User: The target is a DUF424 domain-containing protein from Methanocella. What site does this antibody Fv engage?

Target: MMCVYLKVYNVGEEVLVAVCDEGLLGKEFSEGEVHLKVSMAFYGDESADYDEVVSALQDATIANLVGEQSVACAVENGFADASDVIYIEGVPHVQMVCM

Starting antibody: VH: QVQLVQSGAEVKKPGASVKVSCKASGYEFILSKFEWVRQAPRQGLEWMGEINVGFEFWRLNQKFKDRVTMTRDTSTSTVYMELSSLRSEDTAVYYCARSDLTSGDAYWGQGTLVTVSS VL: DIVMTQTPLSLSVTPGQPASISCRSSQSLERKRGTSYLYWYLHKPGQPPQLLIYEGTNLESGVPDRFSGSGSGTDFTLKISRVEAEDVGVYYCMQRGLLRYTFGGGTKVEIK

Computed backbone of the complex, before any changes:
Amino acid sequence: MMCVYLKVYNVGEEVLVAVCDEGLLGKEFSEGEVHLKVSMAFYGDESADYDEVVSALQDATIANLVGEQSVACAVENGFADASDVIYIEGVPHVQMVCM
Amino acid sequence: QVQLVQSGAEVKKPGASVKVSCKASGYEFILSKFEWVRQAPRQGLEWMGEINVGFEFWRLNQKFKDRVTMTRDTSTSTVYMELSSLRSEDTAVYYCARSDLTSGDAYWGQGTLVTVSS
Amino acid sequence: DIVMTQTPLSLSVTPGQPASISCRSSQSLERKRGTSYLYWYLHKPGQPPQLLIYEGTNLESGVPDRFSGSGSGTDFTLKISRVEAEDVGVYYCMQRGLLRYTFGGGTKVEIK
């Protein structure tokens, strides 16, 4: 069972989808000169299941996904390329643009 | 209409710090990625780093090591670049830019001249 | 870092004539989907840089269609079909791959 937060932003012609694993919300990660904060202001606290994430990503023009479950969903369904995934303190992150 | 307005020119001594601001208007700030680019006299353009406002994600050019800090203030739609331990070779015009994540559109600030002299 | 080498360093062009600027990268800039991590900018003194071409070949909105980008892999070209007085400035290629972004050294274009 997937445990992620999902938030959708509609701004003009852009549809931005933010997805993070539930356990990561509010945490910060740094490795080298790359830094990430998984803020509730951006990712929200509304849970979503696998099919809801896939449906949101189908409509997205931009997506930011953080965590093993969130990133795996995007890669498995062809929304993001595994080669674009970066790891910060072992936490995967990927951004999808124009899918 | 997208606009980026930067803070005014500064004169600093070696060893000091400078913080340049870039105020954005005309689009959704939280969905934006900003970059900083500088140009020293008679030199080309140099990328300093980027900050993604909503994701709170940033990446810095390691040439600057720990001397560069990039921050943002969502309440004022402003991004900042702070460069510490200034050297004479840091004399440059500093530009902020907003990049379109999908098309590569770039909206640029007017530039901020920072002069480092003894 | 990916090194970006531009040639020529400068061009002096008669108005109305074509111009061509070359950019070579030390590593391939090809994306898996057939586009390139390559961008072209024009920088006029006293003004901020202006994006001309994104992802190798795509013309930025508001840029005249006399500008075009071509190339792939490590070799890229910016062409101006008919140079006008307003095209004077320094042209930069830039790579924006997963590595730290880098600019080419620039090509100055002047009118004869």

Reply: The site combines an exposed strand with a largely hydrophobic surface. Numbering runs sequentially along each chain, without an antibody numbering scheme. Heavy-chain Glu56, Trp58 and Leu60, in and just after CDR-H2, form backbone hydrogen bonds with target Lys37, His35 and Glu33. Heavy-chain side chains also cover target Val11, Leu16, Phe42, Ile62 and Val97, while light-chain Lys32 makes a salt bridge with target Asp81. All structures and binding outcomes here are computed rather than measured.

User: The first variant combines heavy-chain Phe57Leu and light-chain Leu98Gln. The phenylalanine rests on target Val34 and Leu36, while the light-chain leucine has no steady contact. Is it true that these edits leave binding unaffected?

Reply: Yes, predicted binding is essentially unaffected, so the starting design remains the parent, the best design so far. Heavy-chain Leu57 touches target Leu36 and His93, and light-chain Gln98 finds no lasting partner. The aromatic ring appears dispensable.

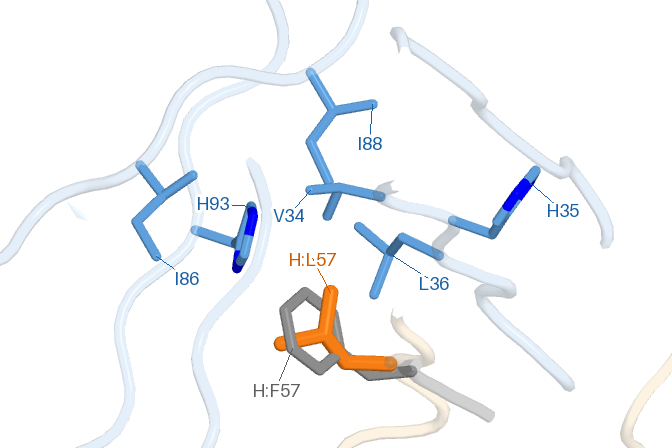
Heavy-chain Phe57Leu, with the old side chain gray, the new one orange, and target residues including Val34, Leu36 and His93 blue. Throughout, dashed lines are the polar contacts of just the one model drawn; the text counts only contacts that most of the models share.

User: Next, heavy-chain Phe57Leu comes with heavy-chain Thr102Arg, in CDR-H3. The threonine lies against target Ile62 and Val97. Would this variant be preferred over the parent?

Reply: Yes, it is predicted to bind better, and both edits carry forward. Heavy-chain Arg102 keeps the contact with target Val97, forms a salt bridge with Glu14 and hydrogen-bonds to the Cys98 backbone. Heavy-chain Leu57 stays on target Leu36. Arginine's reach and charge plausibly explain the gain, although that edit is not tested alone.

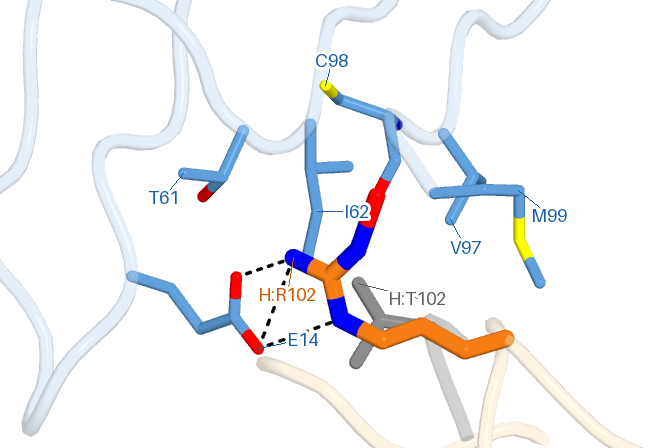
Heavy-chain Thr102Arg beside target Glu14, Ile62, Val97 and Cys98.

User: Heavy-chain Trp58 leans on target His35 and pairs with its backbone. Determine whether binding rises after Trp58Ile.

Reply: Yes, predicted binding rises, and this becomes the parent. Isoleucine preserves both interactions. Elsewhere, heavy-chain Ile30 gains target Tyr9, and heavy-chain Phe55 shifts from target Leu16 and Ile62 to Tyr43 and His93. Beta-branched residues favor extended backbones, so isoleucine may support the strand pairing.

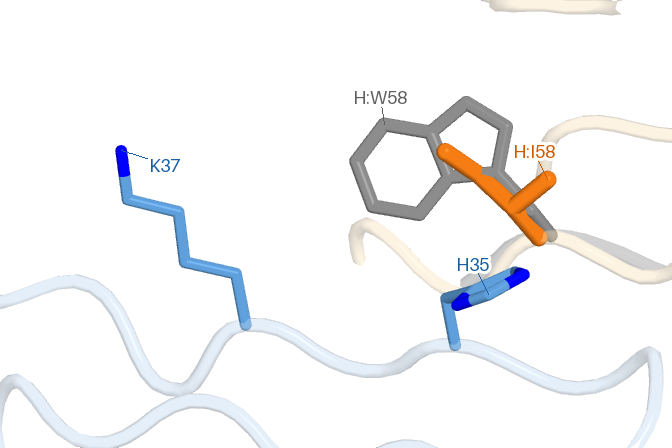
Heavy-chain Trp58Ile with target His35 and Lys37.

User: Heavy-chain Gly54 only grazes target Phe42 and Asn64. Is it true that Gly54Val leaves binding unaffected?

Reply: No, predicted binding drops, and the parent stays. Valine contacts target Leu16 and Phe42, but heavy-chain Ile30 loses its own contact with that phenylalanine. The added bulk may displace a neighbor, or the loop may need glycine's backbone freedom.

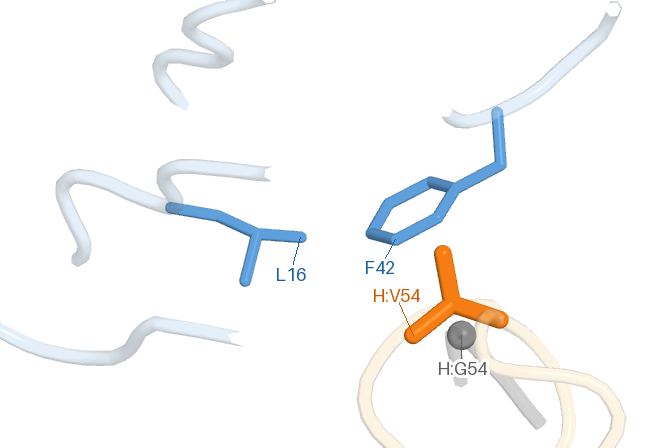
Heavy-chain Gly54Val near target Leu16 and Phe42.

User: Heavy-chain Asn52 just brushes target Gln95. Would the Asn52Lys variant be preferred?

Reply: No, the parent binds better in the predictions. Lysine does hydrogen-bond to target Gln95, so the contacts alone do not explain the loss. One bond may not repay the cost of confining a long, charged side chain.

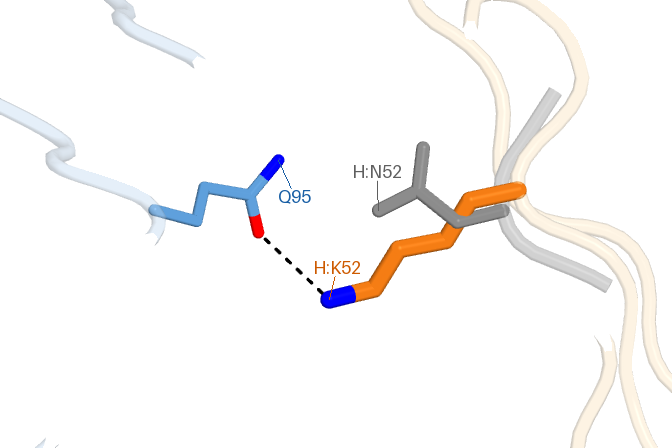
Heavy-chain Asn52Lys beside target Gln95.

User: Heavy-chain Ile58 holds target His35 through packing and a backbone bond, and light-chain Arg100 forms a salt bridge with target Glu33. Determine whether binding rises after heavy-chain Ile58Pro with light-chain Arg100Lys.

Reply: No, predicted binding falls sharply, and the parent stands. The antibody cannot be placed reliably on the target, so there are no new contacts to interpret. Proline lacks the amide hydrogen used in strand pairing, making it the likelier cause, but the two edits are not separated.

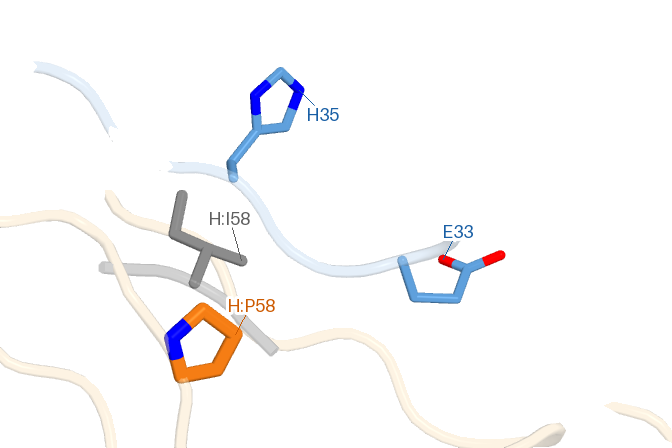
Heavy-chain Ile58Pro with target Glu33 and His35.

User: Heavy-chain Phe55 sits among target Tyr43, Asn64, Leu65, His93, Val94 and Gln95. Is it true that Phe55Pro leaves binding unaffected?

Reply: No, binding is predicted to rise, and the edit is kept. Proline rests on target Phe42 and Asn64, while heavy-chain Leu101 gains target Val97. Although it touches less of the target, this compact residue may fit more easily and help set the CDR-H2 turn.

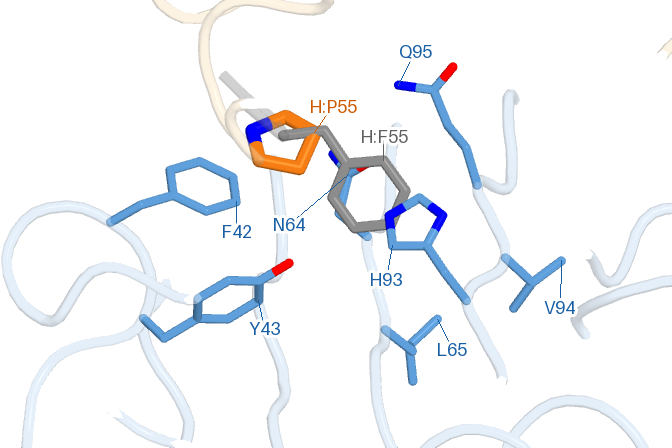
Heavy-chain Phe55Pro among target Phe42, Tyr43, Asn64, His93 and Gln95.

User: In CDR-H1, heavy-chain Glu28 lies against target Val11. Would Glu28Asp be preferred over the parent?

Reply: No, neither is predicted to bind better, so glutamate stays. Aspartate still reaches target Val11, while heavy-chain Leu101 adds packing with target Gln95, and light-chain Lys32 with target Asp81. Side-chain length seems to matter little here.

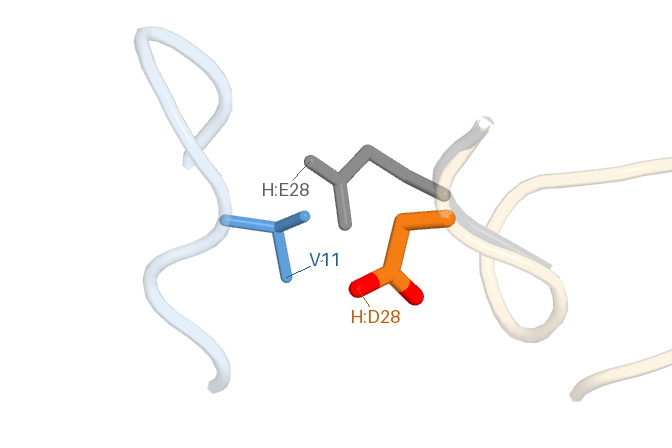
Heavy-chain Glu28Asp next to target Val11.

User: Heavy-chain Leu57 contacts target Leu36 and Ile86. Determine whether binding rises after Leu57Asp.

Reply: No, computed binding stays flat, and leucine remains. Aspartate keeps target Leu36 and hydrogen-bonds to the Lys37 backbone. Among other shifts, heavy-chain Glu56 trades its backbone bond with target Lys37 for a salt bridge, and heavy-chain Pro55 loses target Asn64. The gains and losses may cancel.

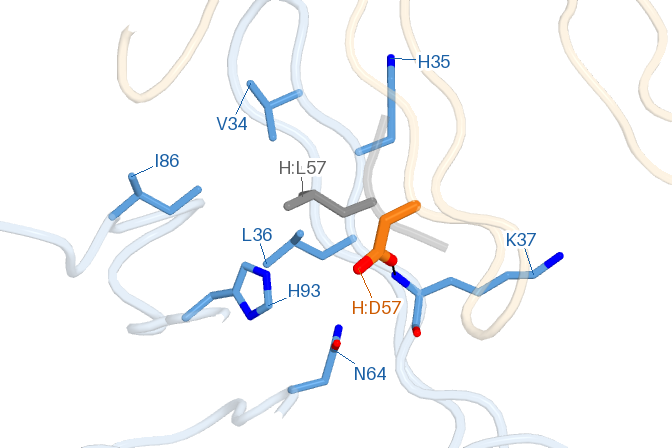
Heavy-chain Leu57Asp near target Leu36, Lys37 and Ile86.

User: Heavy-chain Pro55 touches target Phe42 and Asn64, and heavy-chain Ile58 pairs with target His35. Is it true that Pro55Val with Ile58Leu leaves binding unaffected?

Reply: No, modelled binding drops, and neither edit is kept. Valine retains proline's partners and adds target His93, while leucine preserves the His35 interactions. Heavy-chain Lys65 loses target Glu33. Giving up proline's rigidity or isoleucine's branching could each be responsible.

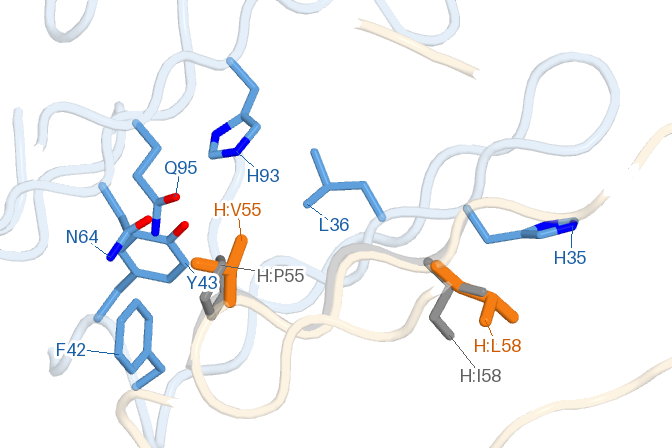
Heavy-chain Pro55Val and Ile58Leu with target His35, Phe42, Asn64 and His93.

User: Heavy-chain Glu56 lies along target Lys37, joined backbone to backbone. Would Glu56Asp be preferred?

Reply: No, the predictions favor neither, so the parent is unchanged. Aspartate keeps both the packing and the hydrogen bond. Shortening the side chain probably costs little because the bond belongs to the main chain.

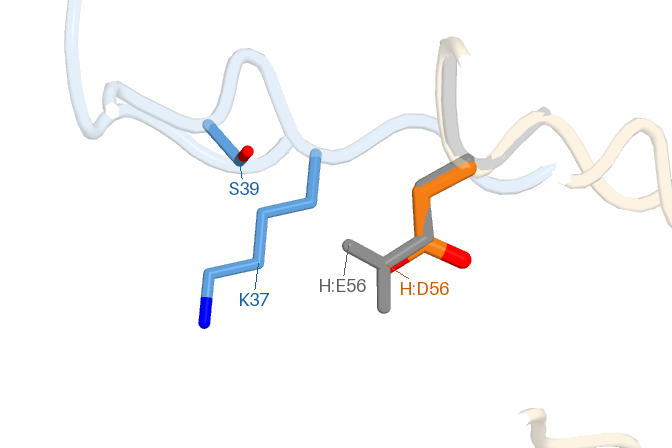
Heavy-chain Glu56Asp beside target Lys37 and Ser39.

User: Now take heavy-chain Pro55Tyr and Glu56Phe together, replacing the proline on target Phe42 and Asn64 and the glutamate on target Lys37. Does binding rise?

Reply: No, it is predicted to fall, and the parent stays. The old contacts at both positions survive, and tyrosine adds target Tyr43 and His93, but heavy-chain Leu60 loses target His35. Two bulky rings may shift the paired strand, though neither can be blamed individually.

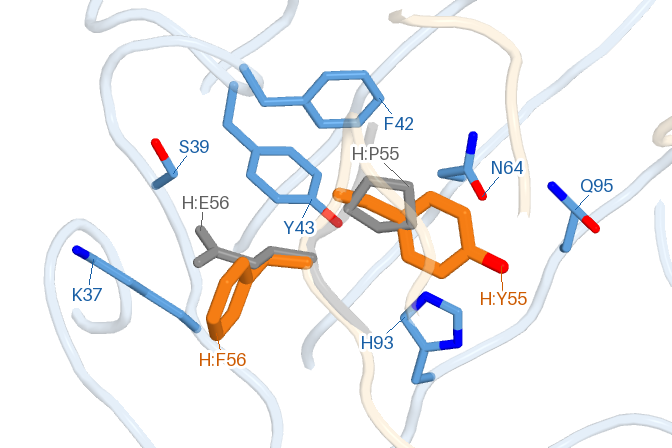
Heavy-chain Pro55Tyr and Glu56Phe among target Lys37, Phe42, Tyr43, Asn64 and His93.

User: Is it true that heavy-chain Pro55Asp, replacing that same proline against target Phe42 and Asn64, leaves binding unaffected?

Reply: Yes, predicted binding is about the same, and proline is retained. Aspartate touches target Phe42 and Tyr43 and hydrogen-bonds to Asn64 and His93. Heavy-chain Lys33 gains a hydrogen bond to target Gln95, while heavy-chain Glu56 loses its backbone bond to target Lys37. The new polar contacts may compensate for losing proline's shape.

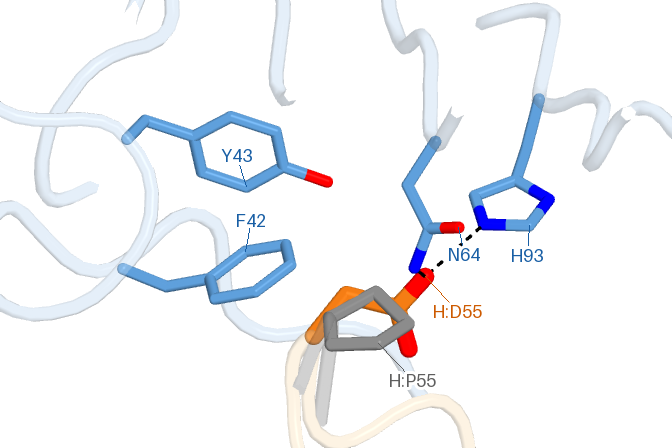
Heavy-chain Pro55Asp with target Phe42, Tyr43, Asn64 and His93.

User: Would heavy-chain Pro55Gln be preferred over the parent, with its proline on target Phe42 and Asn64?

Reply: No, the parent is expected to bind better. Glutamine keeps both partners and also touches and hydrogen-bonds to target His93. Being longer and more flexible than proline or aspartate, it may cost more to hold in place.

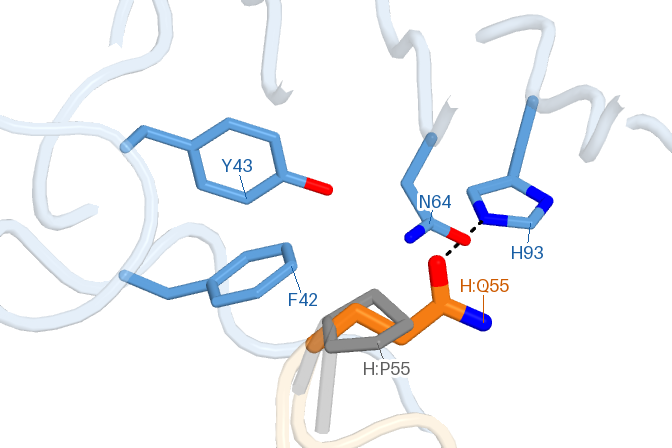
Heavy-chain Pro55Gln near target Phe42, Tyr43, Asn64 and His93.

User: Heavy-chain Pro55Leu replaces the same proline, this time alongside heavy-chain Arg102Ser. The arginine forms a salt bridge with target Glu14, rests on Val97 and bonds to the backbones of Thr61 and Cys98. Determine whether binding rises.

Reply: No, predicted binding falls steeply, and both edits are dropped. Leucine contacts target Phe42, Tyr43, Asn64 and His93 and makes a backbone bond with Lys37, but serine merely grazes Val97. Heavy-chain Leu31, Leu57 and Leu60 also lose contacts. Removing arginine's polar network is a likely cause, although the leucine may contribute.

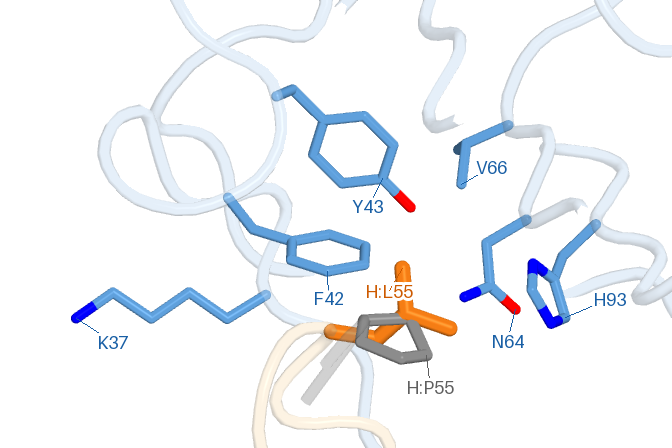
Heavy-chain Pro55Leu among target Lys37, Phe42, Tyr43, Asn64 and His93.

User: Light-chain Leu98, in CDR-L3, now touches target Ile86. Is it true that Leu98Phe leaves binding unaffected?

Reply: Yes, computed binding is essentially unchanged, and leucine stays. Phenylalanine makes no consistent contact, heavy-chain Lys65 loses target Glu33, and heavy-chain Leu101 loses target Val97. This suggests that these contacts contribute little.

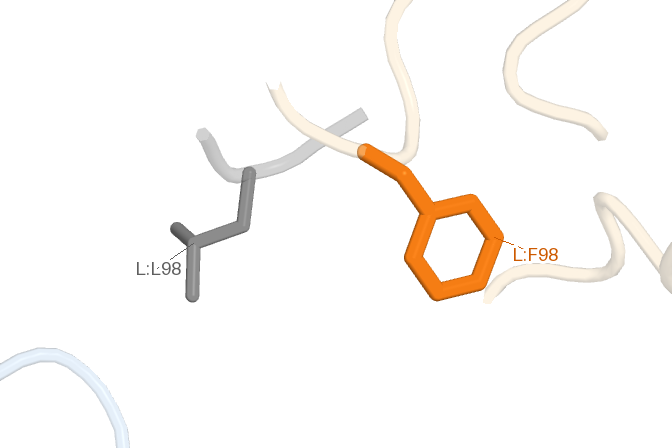
Light-chain Leu98Phe, with the old binder laid onto the new pose and no target residue close enough to draw.

User: Heavy-chain Leu31 contacts target Val11, Glu14 and Leu16, while light-chain Gly56, in CDR-L2, has no steady partner. Would heavy-chain Leu31Ala with light-chain Gly56Ala be preferred?

Reply: Yes, this variant is predicted to bind better and becomes the parent. Heavy-chain Ala31 only skims target Leu16 and Ile62, light-chain Ala56 still lacks a partner, and heavy-chain Arg102 gains target Met99. Trimming the leucine may give the arginine room near target Glu14, but an indirect light-chain effect cannot be excluded.

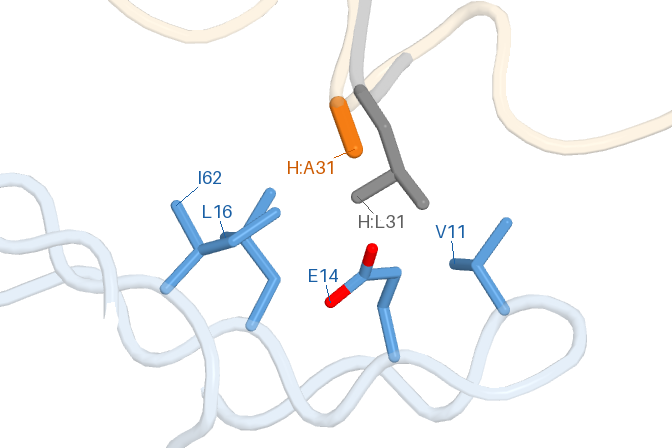
Heavy-chain Leu31Ala with target Val11, Glu14, Leu16 and Ile62.

User: Heavy-chain Glu28 touches target Val11 and sits near the like charge of target Glu14. Determine whether binding rises after Glu28Gly.

Reply: No, it stays flat in the predictions, and the parent stands. Glycine hardly reaches target Val11. Relief from charge repulsion may offset the lost packing.

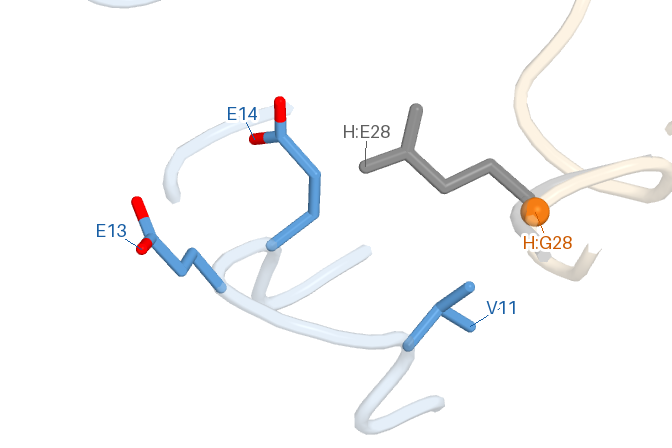
Heavy-chain Glu28Gly near target Val11, Glu13 and Glu14.

User: Which design comes out best overall?

Reply: It carries heavy-chain Leu31Ala, Phe55Pro, Phe57Leu, Trp58Ile and Thr102Arg, plus light-chain Gly56Ala. It is predicted to bind far better than the starting antibody, with a confidently modelled interface.

Its sequence: VH: QVQLVQSGAEVKKPGASVKVSCKASGYEFIASKFEWVRQAPRQGLEWMGEINVGPELIRLNQKFKDRVTMTRDTSTSTVYMELSSLRSEDTAVYYCARSDLRSGDAYWGQGTLVTVSS VL: DIVMTQTPLSLSVTPGQPASISCRSSQSLERKRGTSYLYWYLHKPGQPPQLLIYEATNLESGVPDRFSGSGSGTDFTLKISRVEAEDVGVYYCMQRGLLRYTFGGGTKVEIK

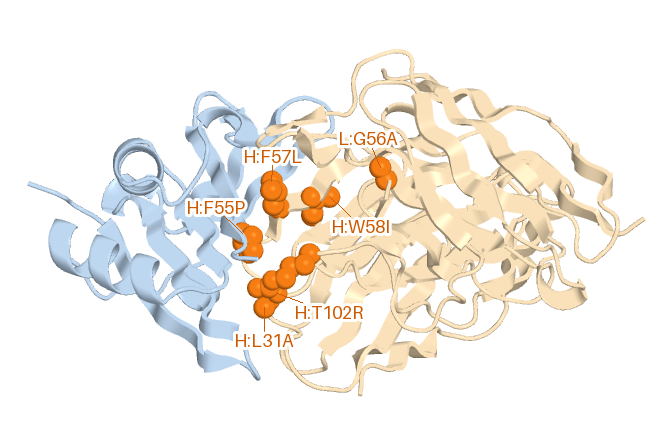
The whole final complex, with the target pale blue, the binder pale orange, and side chains that differ from the start as orange spheres.

User: What does this target want from a binder?

Reply: The predictions favor backbone pairing of heavy-chain positions 56, 58 and 60 with target Lys37, His35 and Glu33, with isoleucine the best residue tried at 58. At heavy-chain 55, facing target Phe42 and Asn64, they favor compact proline or short, hydrogen-bonding aspartate over phenylalanine or glutamine. The better designs also carry heavy-chain Arg102, reaching target Glu14 and the Cys98 backbone, and the best has a small residue at heavy-chain 31, though neither choice is tested alone.

Light-chain Arg31 and Lys32 meet target Asp84 in the final model, and light-chain Arg100 meets target Glu33, so positive charge appears to suit that flank. Heavy-chain 28 and 57 and light-chain 98 tolerate the replacements tried.

The predictions disfavor valine in place of heavy-chain Gly54 and lysine at heavy-chain 52. The largest losses come in paired edits that put proline at heavy-chain 58 or remove heavy-chain Arg102. Extra contacts often bring no predicted gain, so preserving the paired strand and a compact turn looks more useful than adding bulk.